# Designing a minibinder against a Spiroplasma PemK/MazF family toxin

The target is a PemK/MazF family toxin of a type II toxin-antitoxin system from an unclassified Spiroplasma.

Target sequence: MKINIRQWNIYLAWVPYTENFSKRETRPVIVIRKHGGDVIILPITSQIEKKYQFDLEINLNLPSLIKVGNIQSINQKDIIAPYQNLVTKKIIYLNKNKKLEIINNLNKLFTE

Starting binder sequence: HHHHHHDEDEEEEDEEDAELEEQMLELGKKYWPTQRKLLAEAEKNGMSLAQFLAAMSPRERNMFLFALSYAEEYEKEQAQ

Predicted starting complex, target first:
Amino acid sequence: MKINIRQWNIYLAWVPYTENFSKRETRPVIVIRKHGGDVIILPITSQIEKKYQFDLEINLNLPSLIKVGNIQSINQKDIIAPYQNLVTKKIIYLNKNKKLEIINNLNKLFTE
Amino acid sequence: HHHHHHDEDEEEEDEEDAELEEQMLELGKKYWPTQRKLLAEAEKNGMSLAQFLAAMSPRERNMFLFALSYAEEYEKEQAQ
């Protein structure tokens, strides 16, 4: 199935664990750039107990953190589906304020 | 919130995307000259691009690839 991958959209994707690349899990990601056959993404976690530098809060199906500091490149084939509200089945989109917060934290990350 | 609907939401999202793309372009253009300079120094010392990338941490490599994706736009603006 062909998925139309758009910048700033949220997808369910296969993402390697940060500490162990031999393991993968499905999780929401924000696509911030398409580059060749890859996409550059920011992973999202519902593990909100520890908020690290550059993390941004977001309410998806659960309270979650956008892990801006964990910017990654993954293959487009690892994108599974648009991320949906589990009850309504509607696609969940970022609002403009959240996109601006992400850009701000990317700027900080890149100048650190 | 809103599903992609073909009328008003599409028009608002397209304008928002253009503004955000300008800000992303500004971010990439701000960061790329530093990365270009580092790459040029590595090449002067005989490193291939593959060797340069392999020497970076995964985070540094992904930030470089992000900046590289804007390099063409940056170079076009400098030539004008």
């Amino acid at each position: 199935m062909k998925i139309n991958i758009r910048q700033w959209n949220i997808y369910l994707a296969w993402v390697p664990y940060t500490e162990n690349f031999s393991k993968r899990e499905t999780r929401p990601v924000i696509v911030i750039r398409k580059h060749g056959g890859d996409v550059i993404i920011l992973p999202i976690t519902s593990q909100i107990e520890k908020k690290y530098q550059f993390d941004l809060e977001i309410n998806l199906n659960l309270p979650s953190l956008i892990k801006v500091g964990n910017i990654q490149s993954i293959n487009q084939k690892d994108i599974i589906a648009p991320y949906q509200n589990l009850v309504t089945k509607k696609i969940i989109y970022l609002n403009k304020n959240k996109k601006l917060e992400i850009i701000n934290n990317l700027n900080k990350l890149f100048t650190e | 919130h809103h599903h992609h609907h073909h009328d008003e939401d599409e028009e608002e999202e397209d304008e928002e995307d253009a503004e955000l793309e300008e800000q992303m372009l500004e971010l990439g253009k701000k960061y790329w000259p530093t990365q270009r300079k580092l790459l040029a120094e590595a090449e002067k010392n005989g490193m291939s691009l593959a060797q340069f990338l392999a020497a970076m941490s995964p985070r540094e490599r992904n930030m470089f690839l992000f900046a590289l994706s804007y390099a063409e736009e940056y170079e076009k603006e400098q030539a004008q």

Every structure and binding outcome described here was computed by a prediction model; none was measured.

## Leu20Val

The first design replaced Leu20, in the binder's helix 1, with valine. Predicted affinity was higher, and Val20 was carried forward into the new parent. The starting binder had not been placed reliably on the target, so there were no earlier contacts to compare. In the new model, Val20 packed against the target's Trp8, Lys99 and Leu100. A compact hydrophobic side chain plausibly suited that surface, although this does not show why valine outdid leucine.

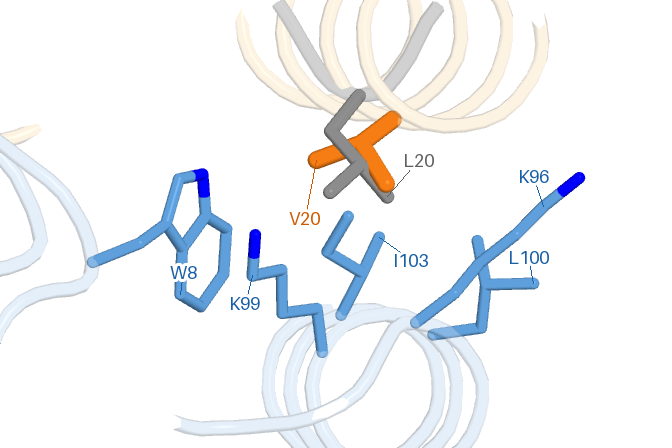
Close-up of Leu20Val, with the old side chain in gray, the new one in orange and the target's Trp8, Lys96, Lys99, Leu100 and Ile103 in blue. In every panel, a dashed line is a polar contact in that particular model; some don't hold up in repeat predictions, and the text doesn't count them.

## Glu10Asp

Next came Glu10Asp, near the start of helix 1. Predicted affinity was essentially unchanged, and the parent stayed as it was. Neither glutamate nor aspartate held a steady contact with the target. The replacement also kept the negative charge, so a flat result was unsurprising.

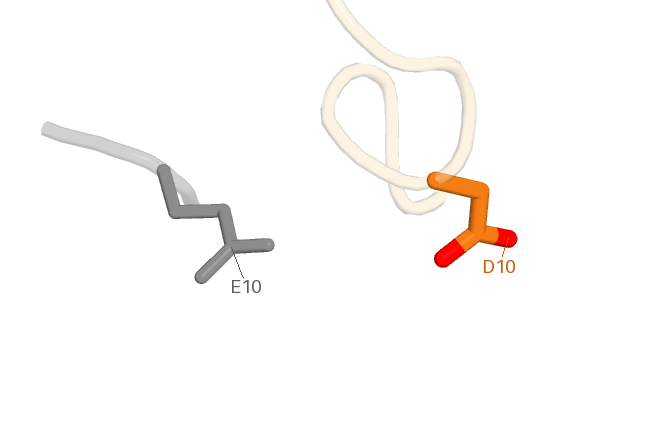
Close-up of Glu10Asp, with the old binder laid onto the new pose and no target residue close enough to be drawn.

## Leu27Asn

This design put asparagine at position 27, in the middle of helix 1. Predicted affinity was much lower, and the parent was kept. Leu27 had packed on the target's Leu106, Asn107 and Phe110; with Asn27, the model no longer gave a dependable placement. The likely reason is that a polar amide was a poor substitute for a greasy side chain beside Leu106 and Phe110.

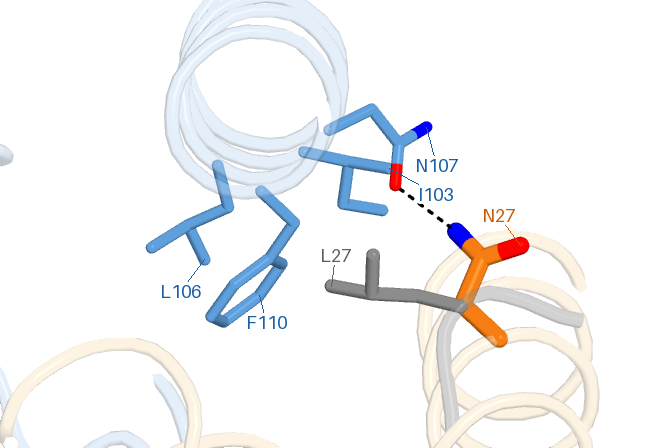
Close-up of Leu27Asn with the target's Ile103, Leu106, Asn107 and Phe110.

## Met63Gln

In helix 3, Met63 became glutamine. The model gave a lower predicted affinity, so methionine remained in the parent. Met63 had rested against the target's Leu109 and Phe110, and no trustworthy contacts could be read for Gln63. The two side chains are similar in length, so the loss probably reflected polarity more than size.

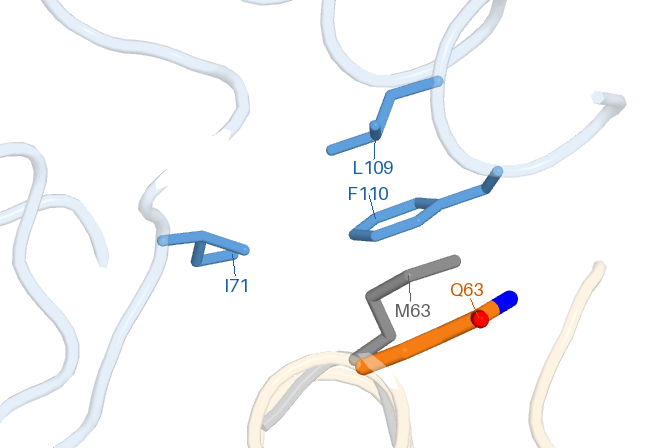
Close-up of Met63Gln with the target's Ile71, Leu109 and Phe110.

## Leu65Met

Two residues further along helix 3, Leu65 was replaced with methionine. Predicted affinity hardly moved, and the parent did not change. Leu65 had only grazed the target's Ile40 and Ser73, while Met65 made a similarly slight contact with Ile40 alone. One flexible hydrophobic side chain had taken the place of another at the edge of the interface, which would fit the small effect.

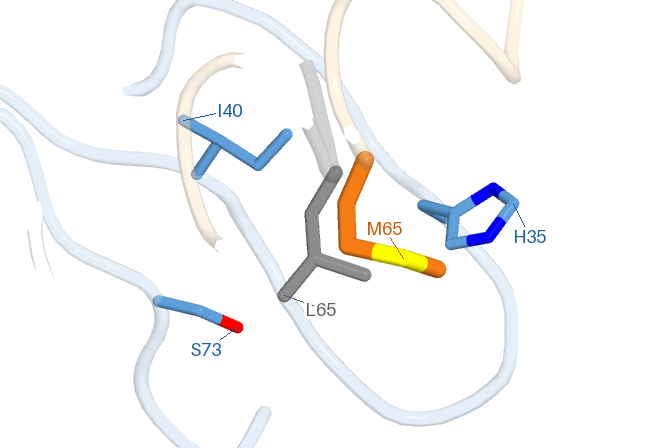
Close-up of Leu65Met with the target's His35, Ile40 and Ser73.

## Glu22Ala/Leu27Phe

Two helix 1 replacements arrived together here: Glu22Ala and Leu27Phe. Predicted affinity was lower, and neither was kept. Glu22 had no steady target contact in the parent, whereas Leu27 packed on the target's Leu106, Asn107 and Phe110. The variant lacked a reliable pose. Phenylalanine is hydrophobic but bulkier than leucine, so crowding was a possible cause, though the pair could not separate the two effects.

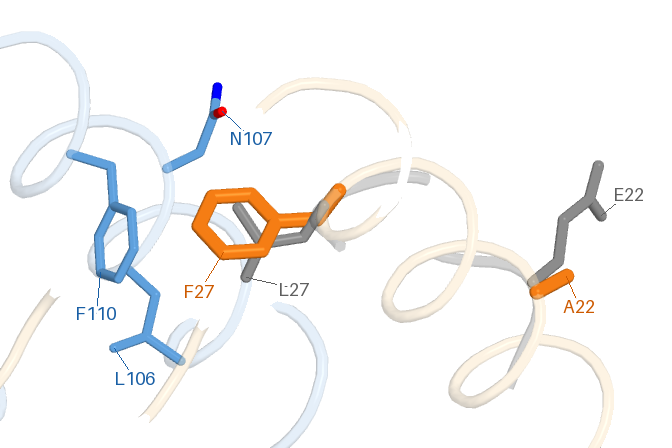
Close-up of Leu27Phe, from the design that also carried Glu22Ala, with the target's Leu106, Asn107 and Phe110.

## Glu19Pro/Leu65Phe

The next pair was Glu19Pro in helix 1 and Leu65Phe in helix 3. It had a lower predicted affinity than the parent, which was retained. Glu19 had packed on the target's Lys96 and Leu100 and formed a salt bridge with Lys96; Leu65 had made only marginal contact with Ile40 and Ser73. Neither new side chain could be placed with confidence. Proline removes the negative charge and tends to disrupt helices, a likely handicap, but the share due to Phe65 remained unknown.

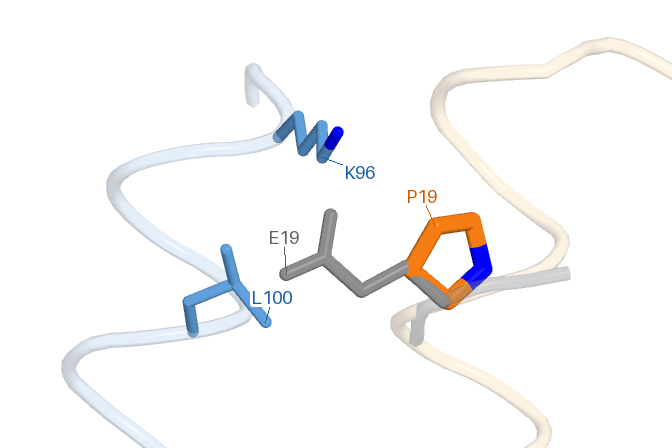
Close-up of Glu19Pro, from the design that also carried Leu65Phe, with the target's Lys96 and Leu100.

## Ser69Ala

Here Ser69, in helix 3, lost its hydroxyl by becoming alanine. Predicted affinity was lower, and serine stayed in the parent. Ser69 had hydrogen-bonded to the target's Arg33 through both its backbone and its side chain, while packing on Arg33 and His35. Alanine could not supply the side-chain hydrogen bond, which probably contributed to the drop. The variant's own contacts could not be read reliably.

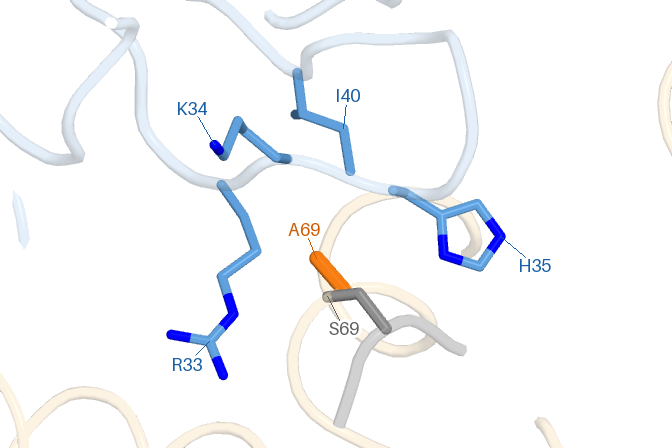
Close-up of Ser69Ala with the target's Arg33, Lys34, His35 and Ile40.

## Glu16Asp/Ser69Thr

Position 69 came up again, now as Ser69Thr alongside Glu16Asp in helix 1. Predicted affinity was lower, and the parent was unchanged. Glu16 had hydrogen-bonded to the backbone of the target's Lys96, packed on that residue and formed a salt bridge with Lys99. Ser69 had its contacts with Arg33 and His35. Neither set could be confirmed in the variant. Threonine retains a hydroxyl but is larger than serine, so limited room at 69 was one possibility; the shorter acid at 16 was another.

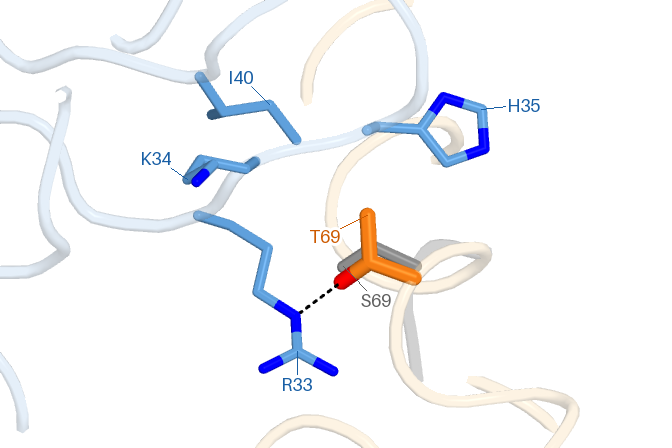
Close-up of Ser69Thr, from the design that also carried Glu16Asp, with the target's Arg33, Lys34, His35 and Ile40.

## Val20Asp/Leu49Glu

This design combined Val20Asp in helix 1 with Leu49Glu in helix 2. Predicted affinity was much lower, and both replacements were dropped. Val20 had packed on the target's Trp8, Lys99 and Leu100, while Leu49 had no steady contact with the target. The variant had no dependable pose. A charged side chain was probably a poor match for Trp8 and Leu100, even with Lys99 nearby, but Leu49Glu could also have done harm.

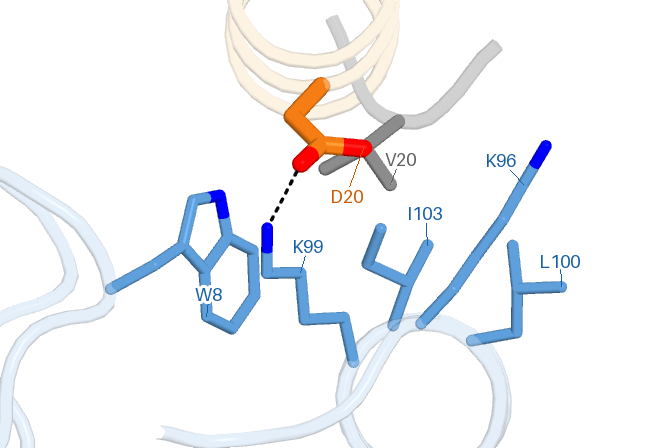
Close-up of Val20Asp, from the design that also carried Leu49Glu, with the target's Trp8, Lys96, Lys99, Leu100 and Ile103.

## Met24Leu

One helical turn along from position 20, Met24 was replaced with leucine. Predicted affinity was about the same, and methionine stayed. Both side chains packed on the target's Trp8, Ile32 and Ile103, as might be expected of two hydrophobic residues of similar size. Elsewhere, the binder's Lys30 lost a hydrogen bond to the target's Asn107, with no clear effect on the overall prediction.

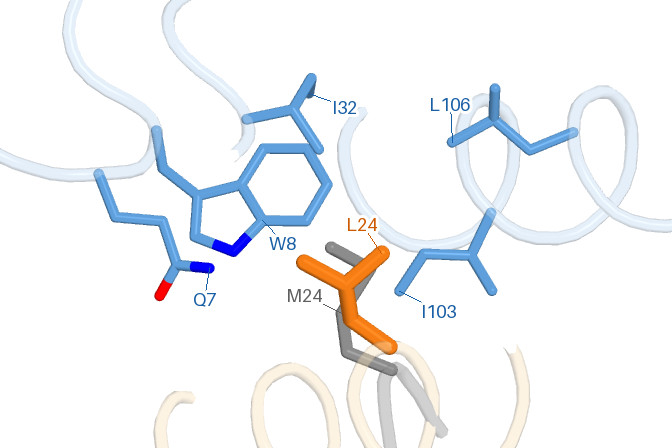
Close-up of Met24Leu with the target's Gln7, Trp8, Ile32, Ile103 and Leu106.

## Asn62Gln/Phe66Tyr

Both replacements in this design fell in helix 3: Asn62Gln and Phe66Tyr. Predicted affinity was lower, and the parent kept its original pair. Asn62 had hydrogen-bonded to the backbone of the target's Ile71 and Ser73 and packed on Ile71 and Gln72. Phe66 had packed on Ile32, Ile40, Ile71 and Phe110. The variant's contacts were not reliable. The added hydroxyl of tyrosine may have sat badly in such hydrophobic surroundings, but the longer Gln62 was equally open to blame.

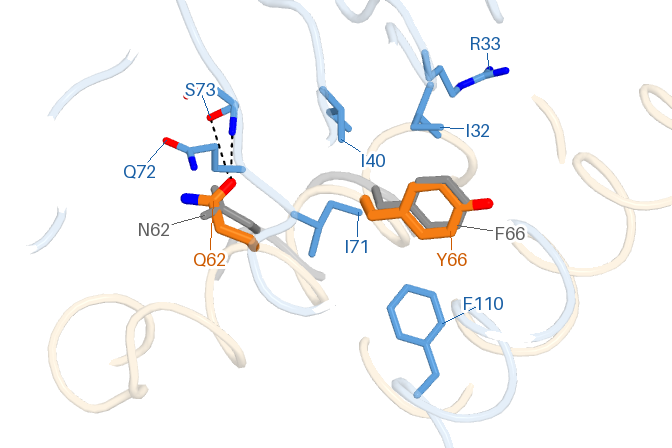
Close-up of Phe66Tyr and Asn62Gln with the target's Ile32, Arg33, Ile40, Ile71, Gln72, Ser73 and Phe110.

## Glu12Asn/Glu16Asp/Met63Leu

Three replacements were made at once: Glu12Asn and Glu16Asp in helix 1, and Met63Leu in helix 3. Predicted affinity was much higher, and all three entered the new parent. Residue 12 had no steady target contact before or after. Asp16 kept its packing on the target's Lys96 but lost the hydrogen bond to that residue's backbone and the salt bridge with Lys99. Leu63 held on to Leu109 and Phe110 and added Ile71, a natural partner for a hydrophobic side chain.

Elsewhere, the binder's Tyr31 gained a hydrogen bond to Asn107 and packing on Asn107 and Thr111, while Phe66 lost its packing on Ile71. The gain belonged to the trio, since no single replacement was isolated.

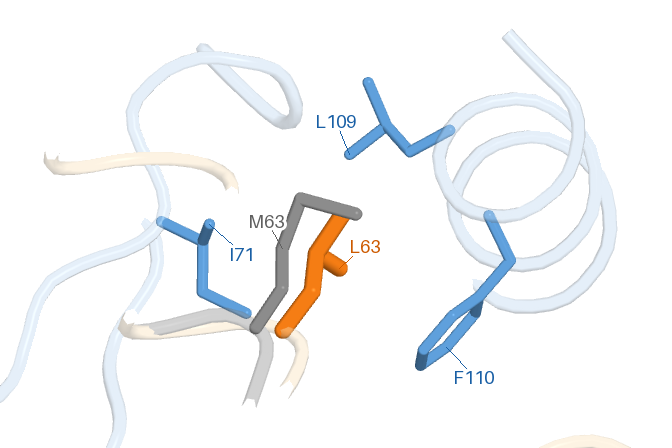
Close-up of Met63Leu, from the design that also carried Glu12Asn and Glu16Asp, with the target's Ile71, Leu109 and Phe110.

## Asp9Trp/Asn62Ala

Asp9Trp, near the start of helix 1, was joined by Asn62Ala in helix 3. Predicted affinity was higher, and both became part of the parent. Residue 9 lacked a steady target contact in either form. Ala62 gave up hydrogen bonds to Ser73 and to the backbone of Ile71 and Ser73, yet still packed on Ile71 and Gln72. The binder's Arg59 also began packing on Ile71, while its Glu73 lost a salt bridge with the target's Arg33. A small, nonpolar residue may have suited Ile71, but the contacts did not settle which replacement helped.

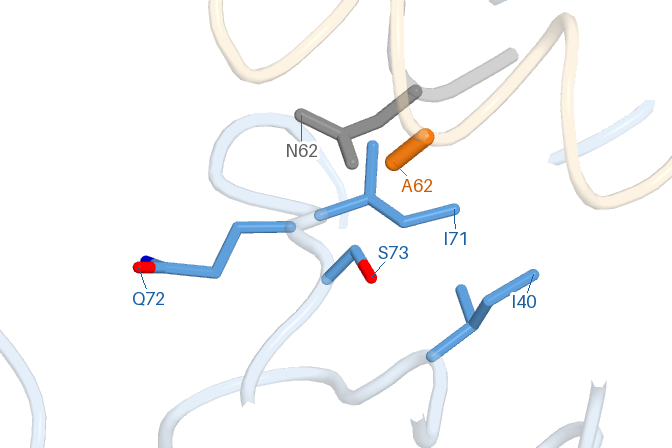
Close-up of Asn62Ala, from the design that also carried Asp9Trp, with the target's Ile40, Ile71, Gln72 and Ser73.

## Lys30Arg

At position 30 in helix 1, lysine gave way to arginine. Predicted affinity was practically the same, and lysine was retained. Either side chain hydrogen-bonded to the target's Asn107. Both are long and positively charged, which probably made them interchangeable here.

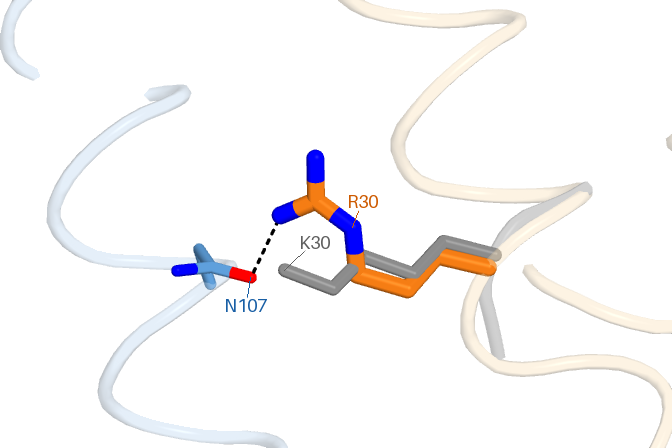
Close-up of Lys30Arg with the target's Asn107.

## Gln23Ala/Thr34Ile/Leu38Arg

Helix 1 then took three replacements together: Gln23Ala, Thr34Ile and Leu38Arg. Predicted affinity showed no clear change, and the parent stood. Gln23 and Ala23 both packed on the target's Ile103, while positions 34 and 38 had no steady target contact in either version. Little of the interface had changed, in keeping with the result, although small opposing effects could have canceled.

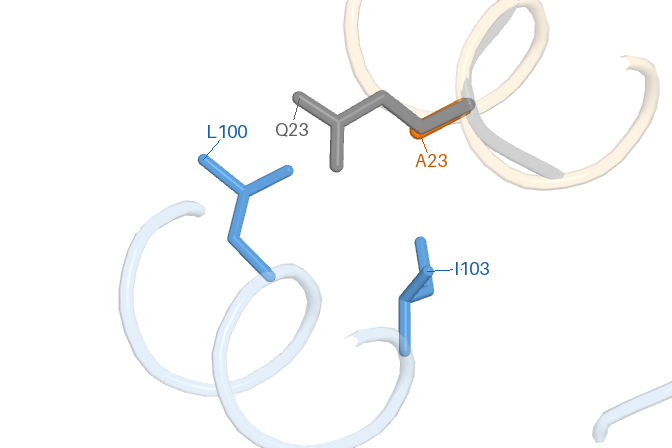
Close-up of Gln23Ala, from the design that also carried Thr34Ile and Leu38Arg, with the target's Leu100 and Ile103.

## Leu27Thr/Leu65Phe

This design paired Leu27Thr in helix 1 with Leu65Phe in helix 3. Predicted affinity was much lower, and the parent kept both leucines. Leu27 had packed on the target's Leu106, Asn107 and Phe110; Leu65 had only brushed His35, Ile40 and Ser73. No reliable pose emerged. Threonine is smaller and more polar than leucine, so weakened hydrophobic packing was a reasonable inference, with Phe65 a second possible contributor.

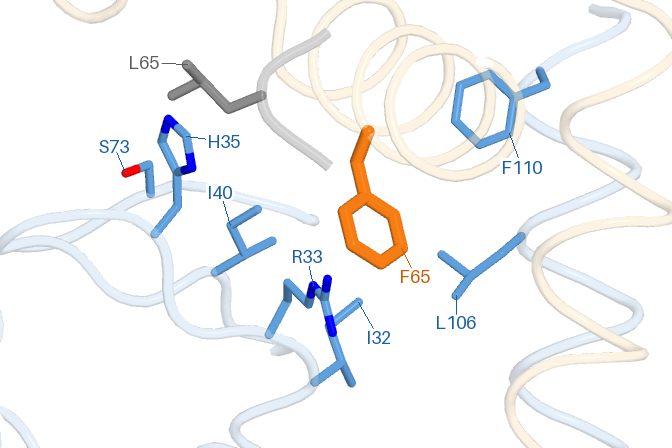
Close-up of Leu65Phe, from the design that also carried Leu27Thr, laid onto the earlier design's pose, with the target's Ile32, Arg33, His35, Ile40, Ser73, Leu106 and Phe110.

## His6Asp/Tyr31Phe

His6Asp, in the loop before helix 1, was combined with Tyr31Phe within that helix. Predicted affinity was about level with the parent, which was left alone. Residue 6 had no steady target contact either way. Phe31 lost tyrosine's hydrogen bond to the target's Asn107 but still packed on Asn107, Phe110 and Thr111. The retained aromatic ring may have accounted for most of this position's contribution.

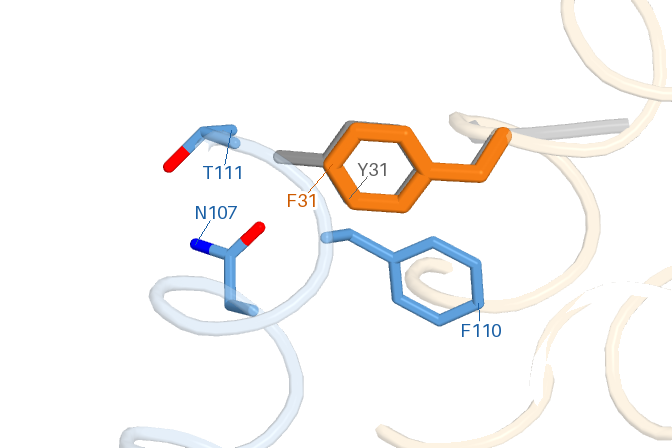
Close-up of Tyr31Phe, from the design that also carried His6Asp, with the target's Asn107, Phe110 and Thr111.

## Leu27Phe/Tyr31Phe

Two neighboring helix 1 positions became phenylalanine together: Leu27Phe and Tyr31Phe. Predicted affinity was much lower, and neither was adopted. Phe27 still packed on the target's Leu106, Asn107 and Phe110, so its own contacts did not explain the fall. Phe31 kept Phe110 and Thr111 but lost its packing and hydrogen bond with Asn107. Across the interface, the binder's Arg59 lost its salt bridge with Glu112, Leu63 its packing on Leu109, and Phe66 its packing on Phe110. The bulkier Phe27 may have disturbed these neighbors, since Tyr31Phe had been tolerated alongside His6Asp.

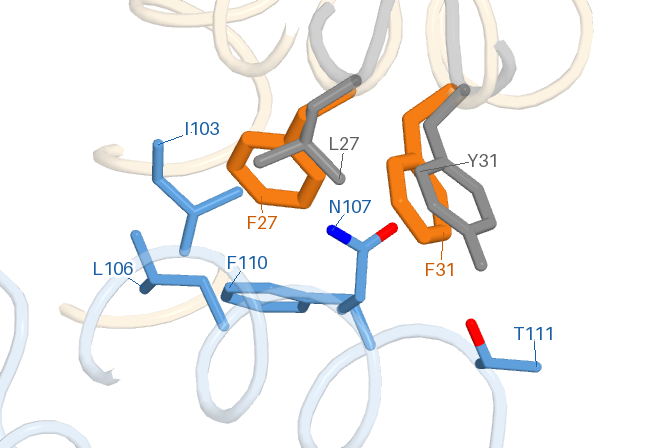
Close-up of Leu27Phe and Tyr31Phe with the target's Ile103, Leu106, Asn107, Phe110 and Thr111.

## The best design and what this target wanted

The best design was the parent carrying Asp9Trp, Glu12Asn, Glu16Asp, Leu20Val, Asn62Ala and Met63Leu. Its predicted affinity was much higher than that of the starting binder.

Best binder sequence: HHHHHHDEWEENEDEDDAEVEEQMLELGKKYWPTQRKLLAEAEKNGMSLAQFLAAMSPRERALFLFALSYAEEYEKEQAQ

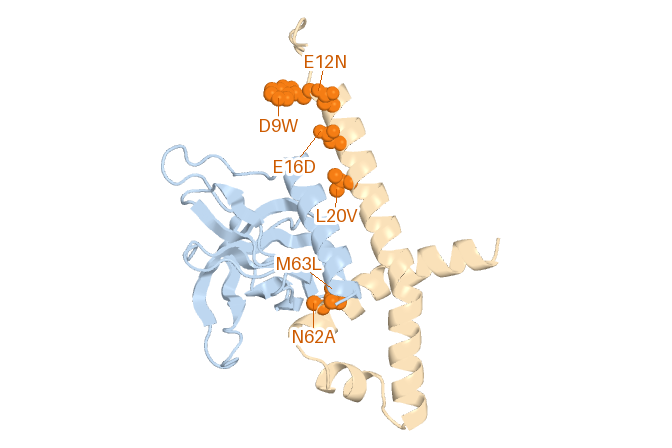
The whole complex, with the target in pale blue, the binder in pale orange and the side chains that differ from the start as orange spheres.

The predictions favored a binder that laid helices 1 and 3 against the target. In helix 1, they supported hydrophobic side chains at 20, 24 and 27, facing a surface that included Trp8, Ile32, Ile103, Leu106 and Phe110. Leucine at 27 was the clearest requirement: asparagine alone was much worse, and designs with threonine or phenylalanine there also fell, though always with a second replacement. Position 24 accepted methionine or leucine. An aromatic residue suited 31, where the hydroxyl seemed dispensable, and a long, positively charged one suited 30.

In helix 3, position 63 called for a hydrophobic residue against Leu109 and Phe110, with glutamine a poor choice. Alanine at 62 and phenylalanine at 66 belonged to the best design, but their separate effects were not isolated. Serine at 69 was favored for its contacts with Arg33: alanine was worse alone, and threonine was worse in a pair. Arg59, which was never varied, bonded to the backbone of Gly69 and formed a salt bridge with Glu112.

Acidic residues at 16 and 19 suited Lys96, and both formed salt bridges with it in the best design. The predictions advised against polar or charged replacements at the hydrophobic contacts. They also counseled caution with proline at 19 and phenylalanine at 65, which appeared only in pairs that scored worse.